# Mutating a nanobody against a bacterial GIY-YIG domain protein

The site on this bacterial GIY-YIG domain-containing protein poses a mixed chemical problem. Its strands, helices and loops put greasy side chains close to charged ones, so a binder has to cover hydrophobic surface without stranding polar groups away from water. All structures and binding outcomes here are computational predictions, not experimental measurements.

Target sequence: MYYLYILKSGEDNRLYIGQTKDVEKRLLRHNLGMVKATRNRRPFELIFCKEYVTRKDAVKIERYLKSLKGGVQFNEVLKRWGVAKW

Starting nanobody (VHH): QVQLVESGGGLVQAGGSLRLSCAVSGRTSNIKSMGWFRQAPGKEREFVATIRWSSGSTLYADSVKGRFTISRDTAKNMVFLQMNSLKIEDTALYYCAVSDVQTDRPSGRASLYNYWGQGTQVTVSS

Numbering runs sequentially along each chain, without an antibody scheme. The starting design engages through CDR3: its Q102 makes backbone hydrogen bonds with target I47 and C49, V101 rests on target L46 and F48, D104 forms a salt bridge with target K50, and R109 hydrogen-bonds to target Y3. Mutations are always in the binder, and each variant is compared with the working design, the best so far.

## S to I at position 111

With S to I at position 111 in CDR3, the variant ranks far lower. The serine only grazes target E24, and the isoleucine variant cannot be placed reliably. A greasy, β-branched side chain may fit poorly here, but no contacts confirm that.

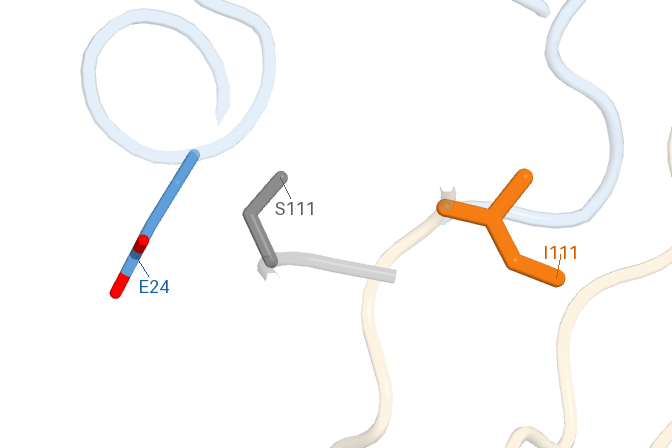
S to I at position 111 near target E24, laid onto the earlier design's pose, with the old side chain gray, the new one orange and target residues blue. Each close-up shows one of several predicted models, with close polar atoms joined by dashes; only those that persist from model to model count as bonds in the text.

## D to N at position 104, L to V at position 112

Changing D to N at position 104 and L to V at position 112 makes binding much less likely, by the model. No dependable pose emerges. Asparagine lacks the charge that pairs D104 with target K50, and valine has less reach than L112, which lies against target C49. Either loss could matter.

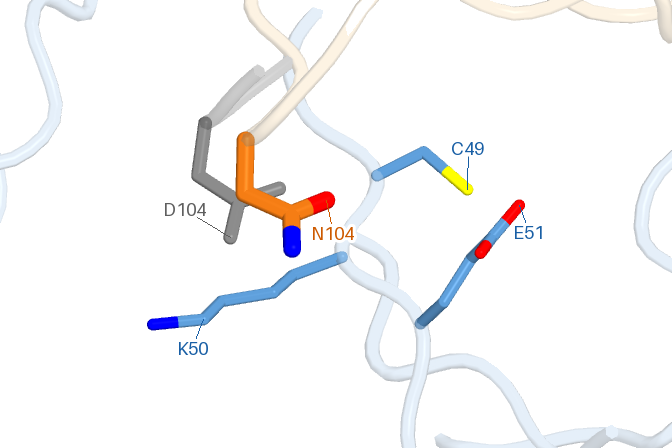
D to N at position 104, with target C49, K50 and E51.

## D to F at position 100, T to V at position 103

D to F at position 100, with T to V at position 103, comes out behind in the prediction. Originally D100 skims target L46 and T103 sits against target C49. Both mutations trade polar groups for hydrocarbon, but the resulting pose is too uncertain to show which is responsible.

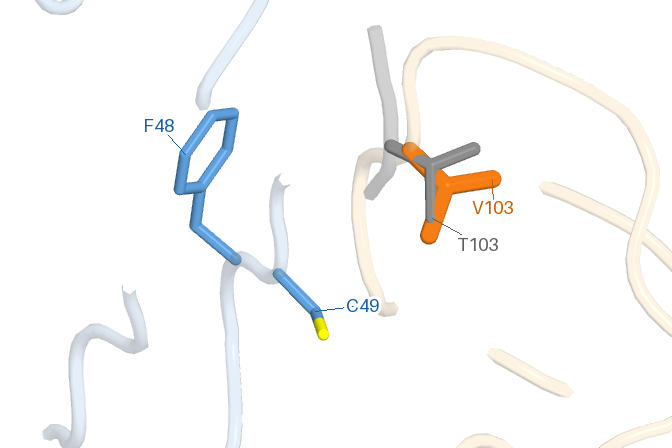
T to V at position 103, beside target F48 and C49.

## D to E at position 100, N to K at position 114

The calculation favors D to E at position 100 combined with N to K at position 114, and the pair enters the working design. Neither CDR3 residue does much directly: E100 brushes target I47 instead of L46, and position 114 has no stable contact before or after.

Elsewhere, binder S111 settles against target E24, L112 leaves target C49, and R105 is no longer near the like-charged target K50. The loop may be sitting a little differently, though neither mutation can be credited alone.

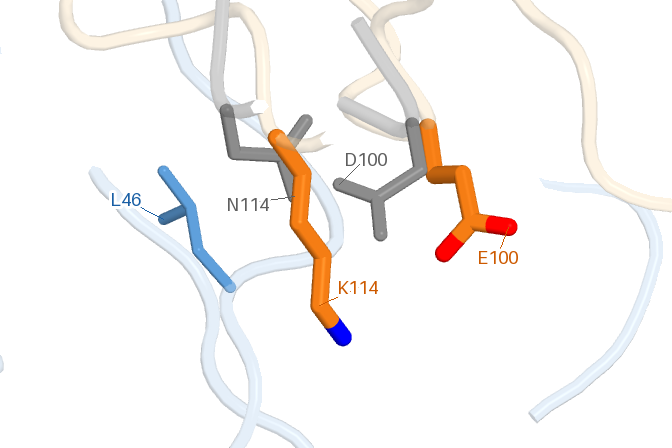
D to E at position 100 and N to K at position 114, with target L46.

## R to I at position 105, R to F at position 109

R to I at position 105 plus R to F at position 109 ranks much lower, with no trustworthy pose. R105 has no lasting contact to lose, whereas R109 lies against target Y3 and hydrogen-bonds to it. Phenylalanine cannot make that bond, a plausible cost, although two positive charges also disappear together.

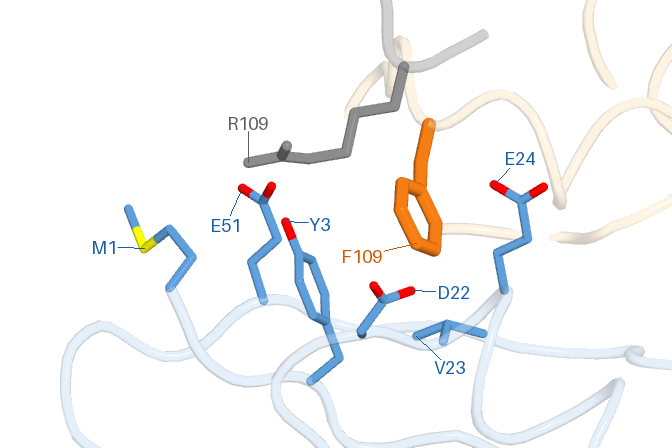
R to F at position 109, with target residues including Y3, E24 and E51.

## S to D at position 57

S to D at position 57 leaves the ranking essentially unchanged and is not kept. This CDR2 position stays off the target with either side chain. Binder E100 now lies near the like-charged target E45, with no evident net penalty.

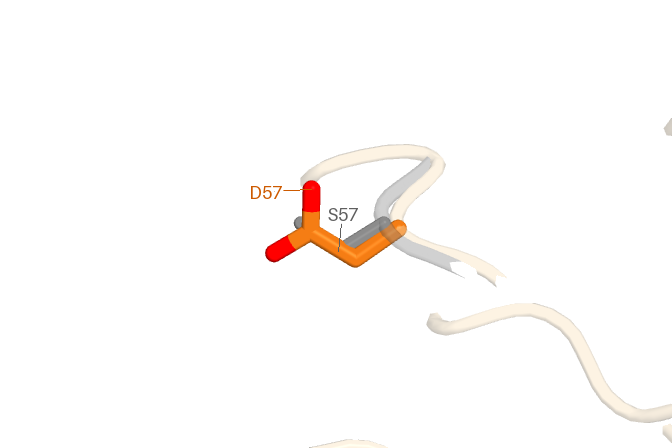
S to D at position 57, with no target residue close enough to draw.

## T to V at position 103, S to L at position 111

The modelled interaction gets weaker with T to V at position 103 and S to L at position 111. T103 by now only skims target F48 and C49, and valine keeps just the touch on C49. Leucine meets target E24 as serine does, so its extra bulk finds no new partner. Binder Q102 gains a hydrogen bond to the backbone of target G82, and the contacts leave the decline largely unexplained.

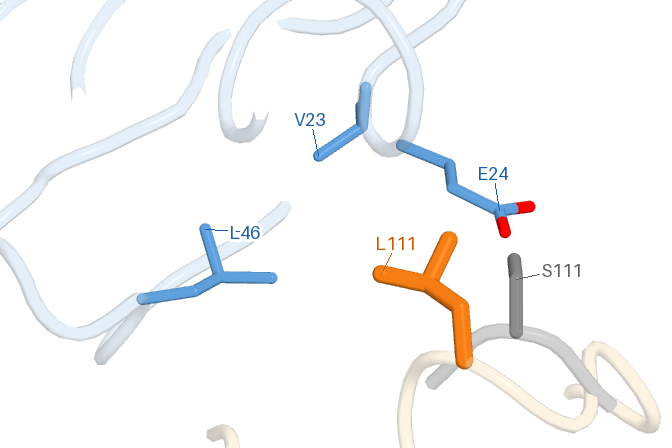
S to L at position 111, near target V23, E24 and L46.

## D to S at position 104, S to T at position 111

Pairing D to S at position 104 with S to T at position 111 is disfavored by the calculation. T111 adds a hydrogen bond to target E24, while S104 still touches target K50 but cannot form the salt bridge. The lost charge pair probably outweighs the new bond.

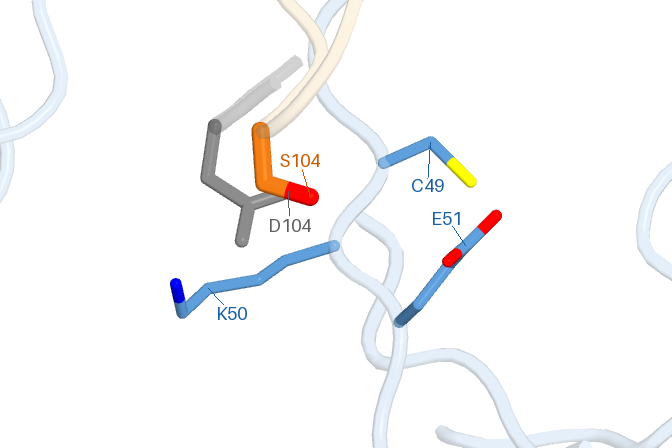
D to S at position 104, with target C49, K50 and E51.

## S to W at position 111

S to W at position 111 comes out far ahead in the prediction and joins the working design. Where serine meets only target E24, tryptophan spreads across Y3, V23, E24 and C49, spanning helix and strands. Its broad, flat ring likely covers surface that the smaller side chains leave open. The gain comes even though binder R105 returns to the vicinity of target K50.

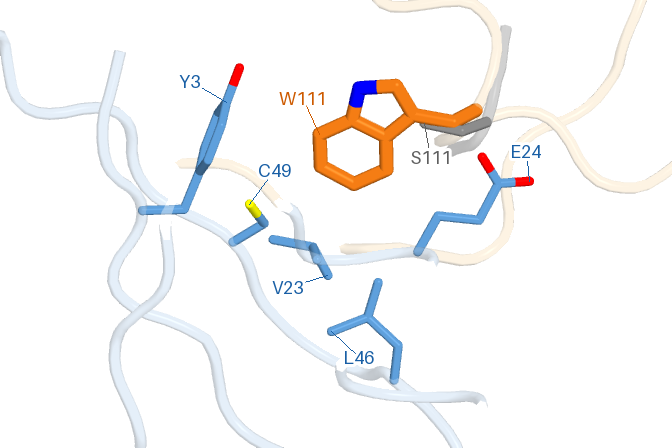
S to W at position 111, among target Y3, V23, E24, L46 and C49.

## R to P at position 109

After R to P at position 109, the design is less likely to bind, by the model. In the working design, R109 hydrogen-bonds to target Y3 and forms a salt bridge with target E51. Proline holds no contact at all. Losing the long, charged side chain is the simplest explanation, though proline also constrains the backbone.

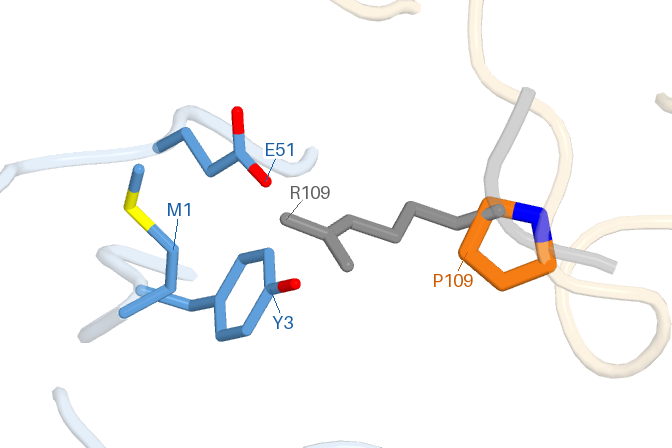
R to P at position 109, with target M1, Y3 and E51.

## S to I at position 107, W to L at position 111

S to I at position 107 together with W to L at position 111 falls far behind in the prediction. I107 presses on target E51, which serine only grazes, and binder R109 loses its salt bridge to that glutamate. L111 keeps target V23 and E24 but gives up Y3 and C49. Both the reduced coverage and the broken charge pair could contribute.

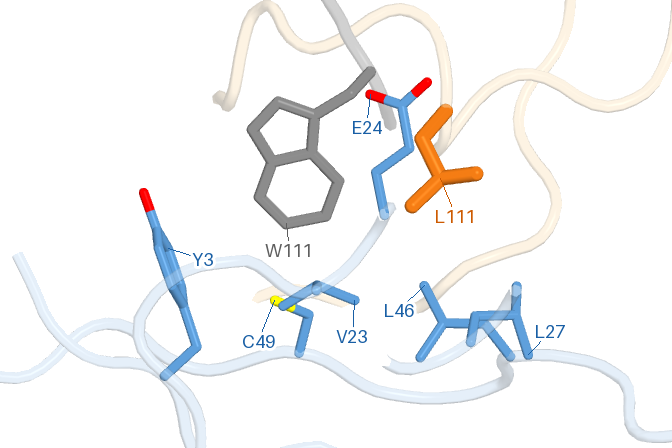
W to L at position 111, with target residues including Y3, V23, E24 and C49.

## V to I at position 101

V to I at position 101 ranks about level, so valine stays. Both side chains lie on target L46 and F48. This hydrophobic spot seems to accept an extra carbon without rewarding it.

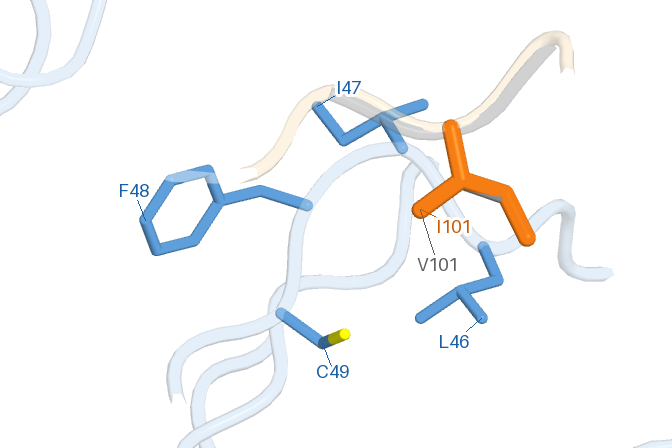
V to I at position 101, beside target L46, I47, F48 and C49.

## K to R at position 32, S to P at position 107

The variant with K to R at position 32 and S to P at position 107 ranks lower. In CDR1, arginine just reaches target G82 and A84, where lysine has no stable contact. P107 loses serine's light touch on target E51, and binder R105 moves away from target K50. These small shifts explain little, though proline may restrict CDR3 unhelpfully.

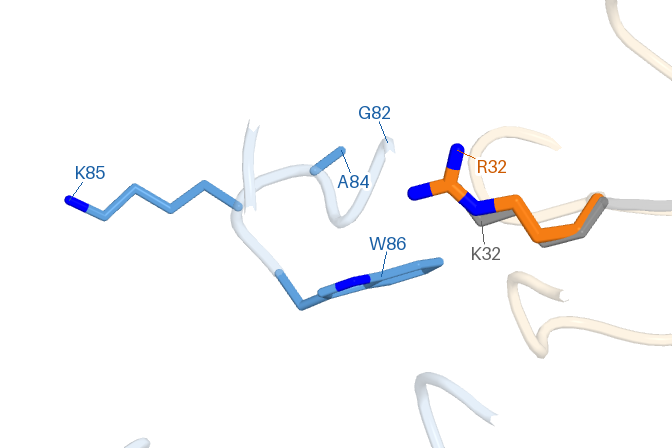
K to R at position 32, near target G82, A84, K85 and W86.

## D to N at position 104

On its own, D to N at position 104 weakens the modelled interaction. Asparagine has nearly the same shape and still lies against target K50, but the salt bridge is gone. Binder R105 no longer sits near K50, yet that relief does not compensate. This is the cleanest evidence that the negative charge matters.

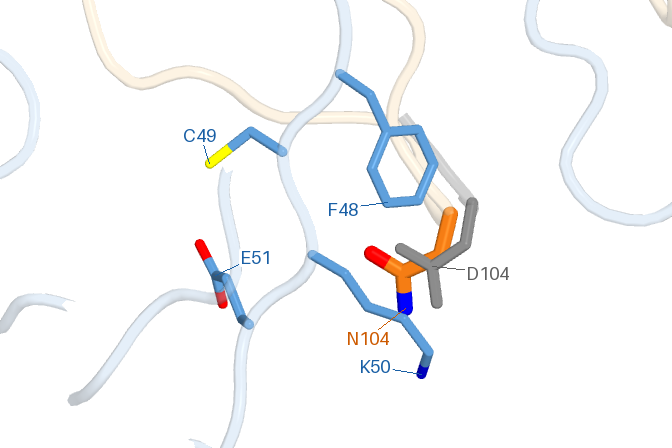
D to N at position 104, with target F48, C49, K50 and E51.

## R to Y at position 105, W to I at position 111

The calculation strongly disfavors R to Y at position 105 with W to I at position 111. Tyrosine removes a positive charge near target K50 and lies along C49, K50 and E51. Isoleucine, however, retains only target E24 from tryptophan's patch.

Binder R109 also abandons target Y3 and E51 for a salt bridge with target D22, while binder K114 pairs with target E45. The new contacts apparently cannot replace the old ones, though the mutations' shares cannot be separated.

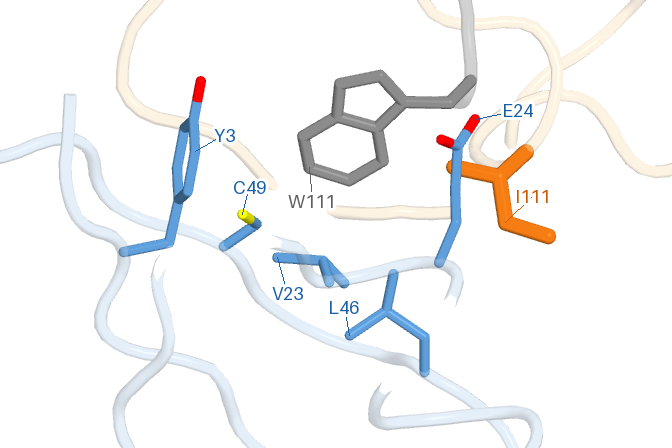
W to I at position 111, among target Y3, V23, E24, L46 and C49.

## Q to Y at position 102, G to S at position 108

With Q to Y at position 102 and G to S at position 108, the modelled interaction gets stronger, and both are carried forward. Y102 preserves the backbone hydrogen bonds to target I47 and C49 and the contacts with F48, G82 and V83. It adds packing on I47 and hydrogen-bonds to the backbone of target A84, replacing glutamine's bond to that of W81. Binder D104 now also rests on target W81, and R109 on target E51.

A ring with a polar tip plausibly suits this mix of greasy side chains and exposed backbone. Position 108 stays off the target, but serine could still help by shaping the loop.

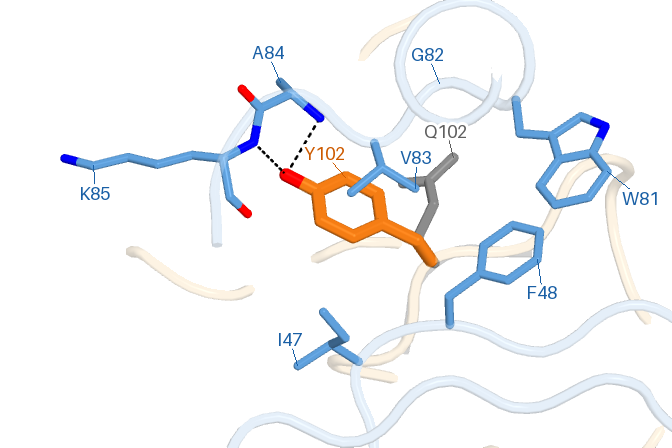
Q to Y at position 102, with target residues including I47, F48, G82, V83 and A84.

## R to T at position 52, T to S at position 103

R to T at position 52 alongside T to S at position 103 ranks far lower. In CDR2, threonine loses arginine's faint contact with target W81 and G82. S103 hydrogen-bonds to the backbone of target C49, where T103 only brushes F48, C49 and W81. Binder D104 comes off target W81, and R109 no longer packs against target E51. The drop is large for such modest changes, so one or both original residues may support the shape of CDR3.

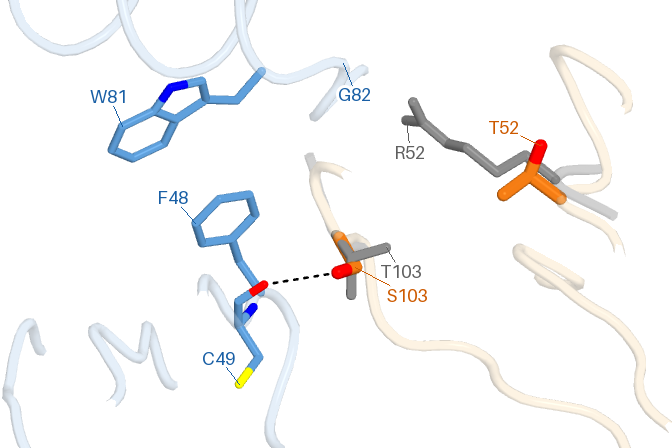
T to S at position 103 and R to T at position 52, with target F48, C49, W81 and G82.

## What this target wants from a binder

The best design overall carries E100, Y102, S108, W111 and K114. It ranks far above the start, and its predicted interface is a confident one.

Final sequence: QVQLVESGGGLVQAGGSLRLSCAVSGRTSNIKSMGWFRQAPGKEREFVATIRWSSGSTLYADSVKGRFTISRDTAKNMVFLQMNSLKIEDTALYYCAVSEVYTDRPSSRAWLYKYWGQGTQVTVSS

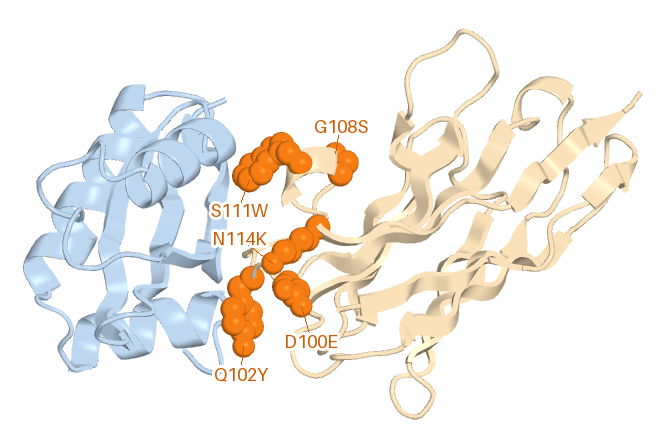
The whole final complex, with the target pale blue, the binder pale orange and side chains that differ from the start as orange spheres.

The predictions favor a CDR3 whose backbone pairs with target I47 and C49 at position 102, where tyrosine also covers F48 and the G82 to A84 loop. Position 101 suits valine or isoleucine against target L46 and F48. The clearest single gain is tryptophan at 111, spanning target Y3, V23, E24 and C49. Complementary charges complete the interface: aspartate at 104 for target K50, and arginine at 109 for target E51.

The calculation argues against neutralizing position 104, replacing R109, or putting an aliphatic side chain at 111. Variants altering R52, T103, R105 or S107 also rank lower, though always with a second mutation present. Added hydrophobicity or an extra hydrogen bond brings no predicted gain in the variants that sacrifice the tryptophan or a charge pair with K50 or E51.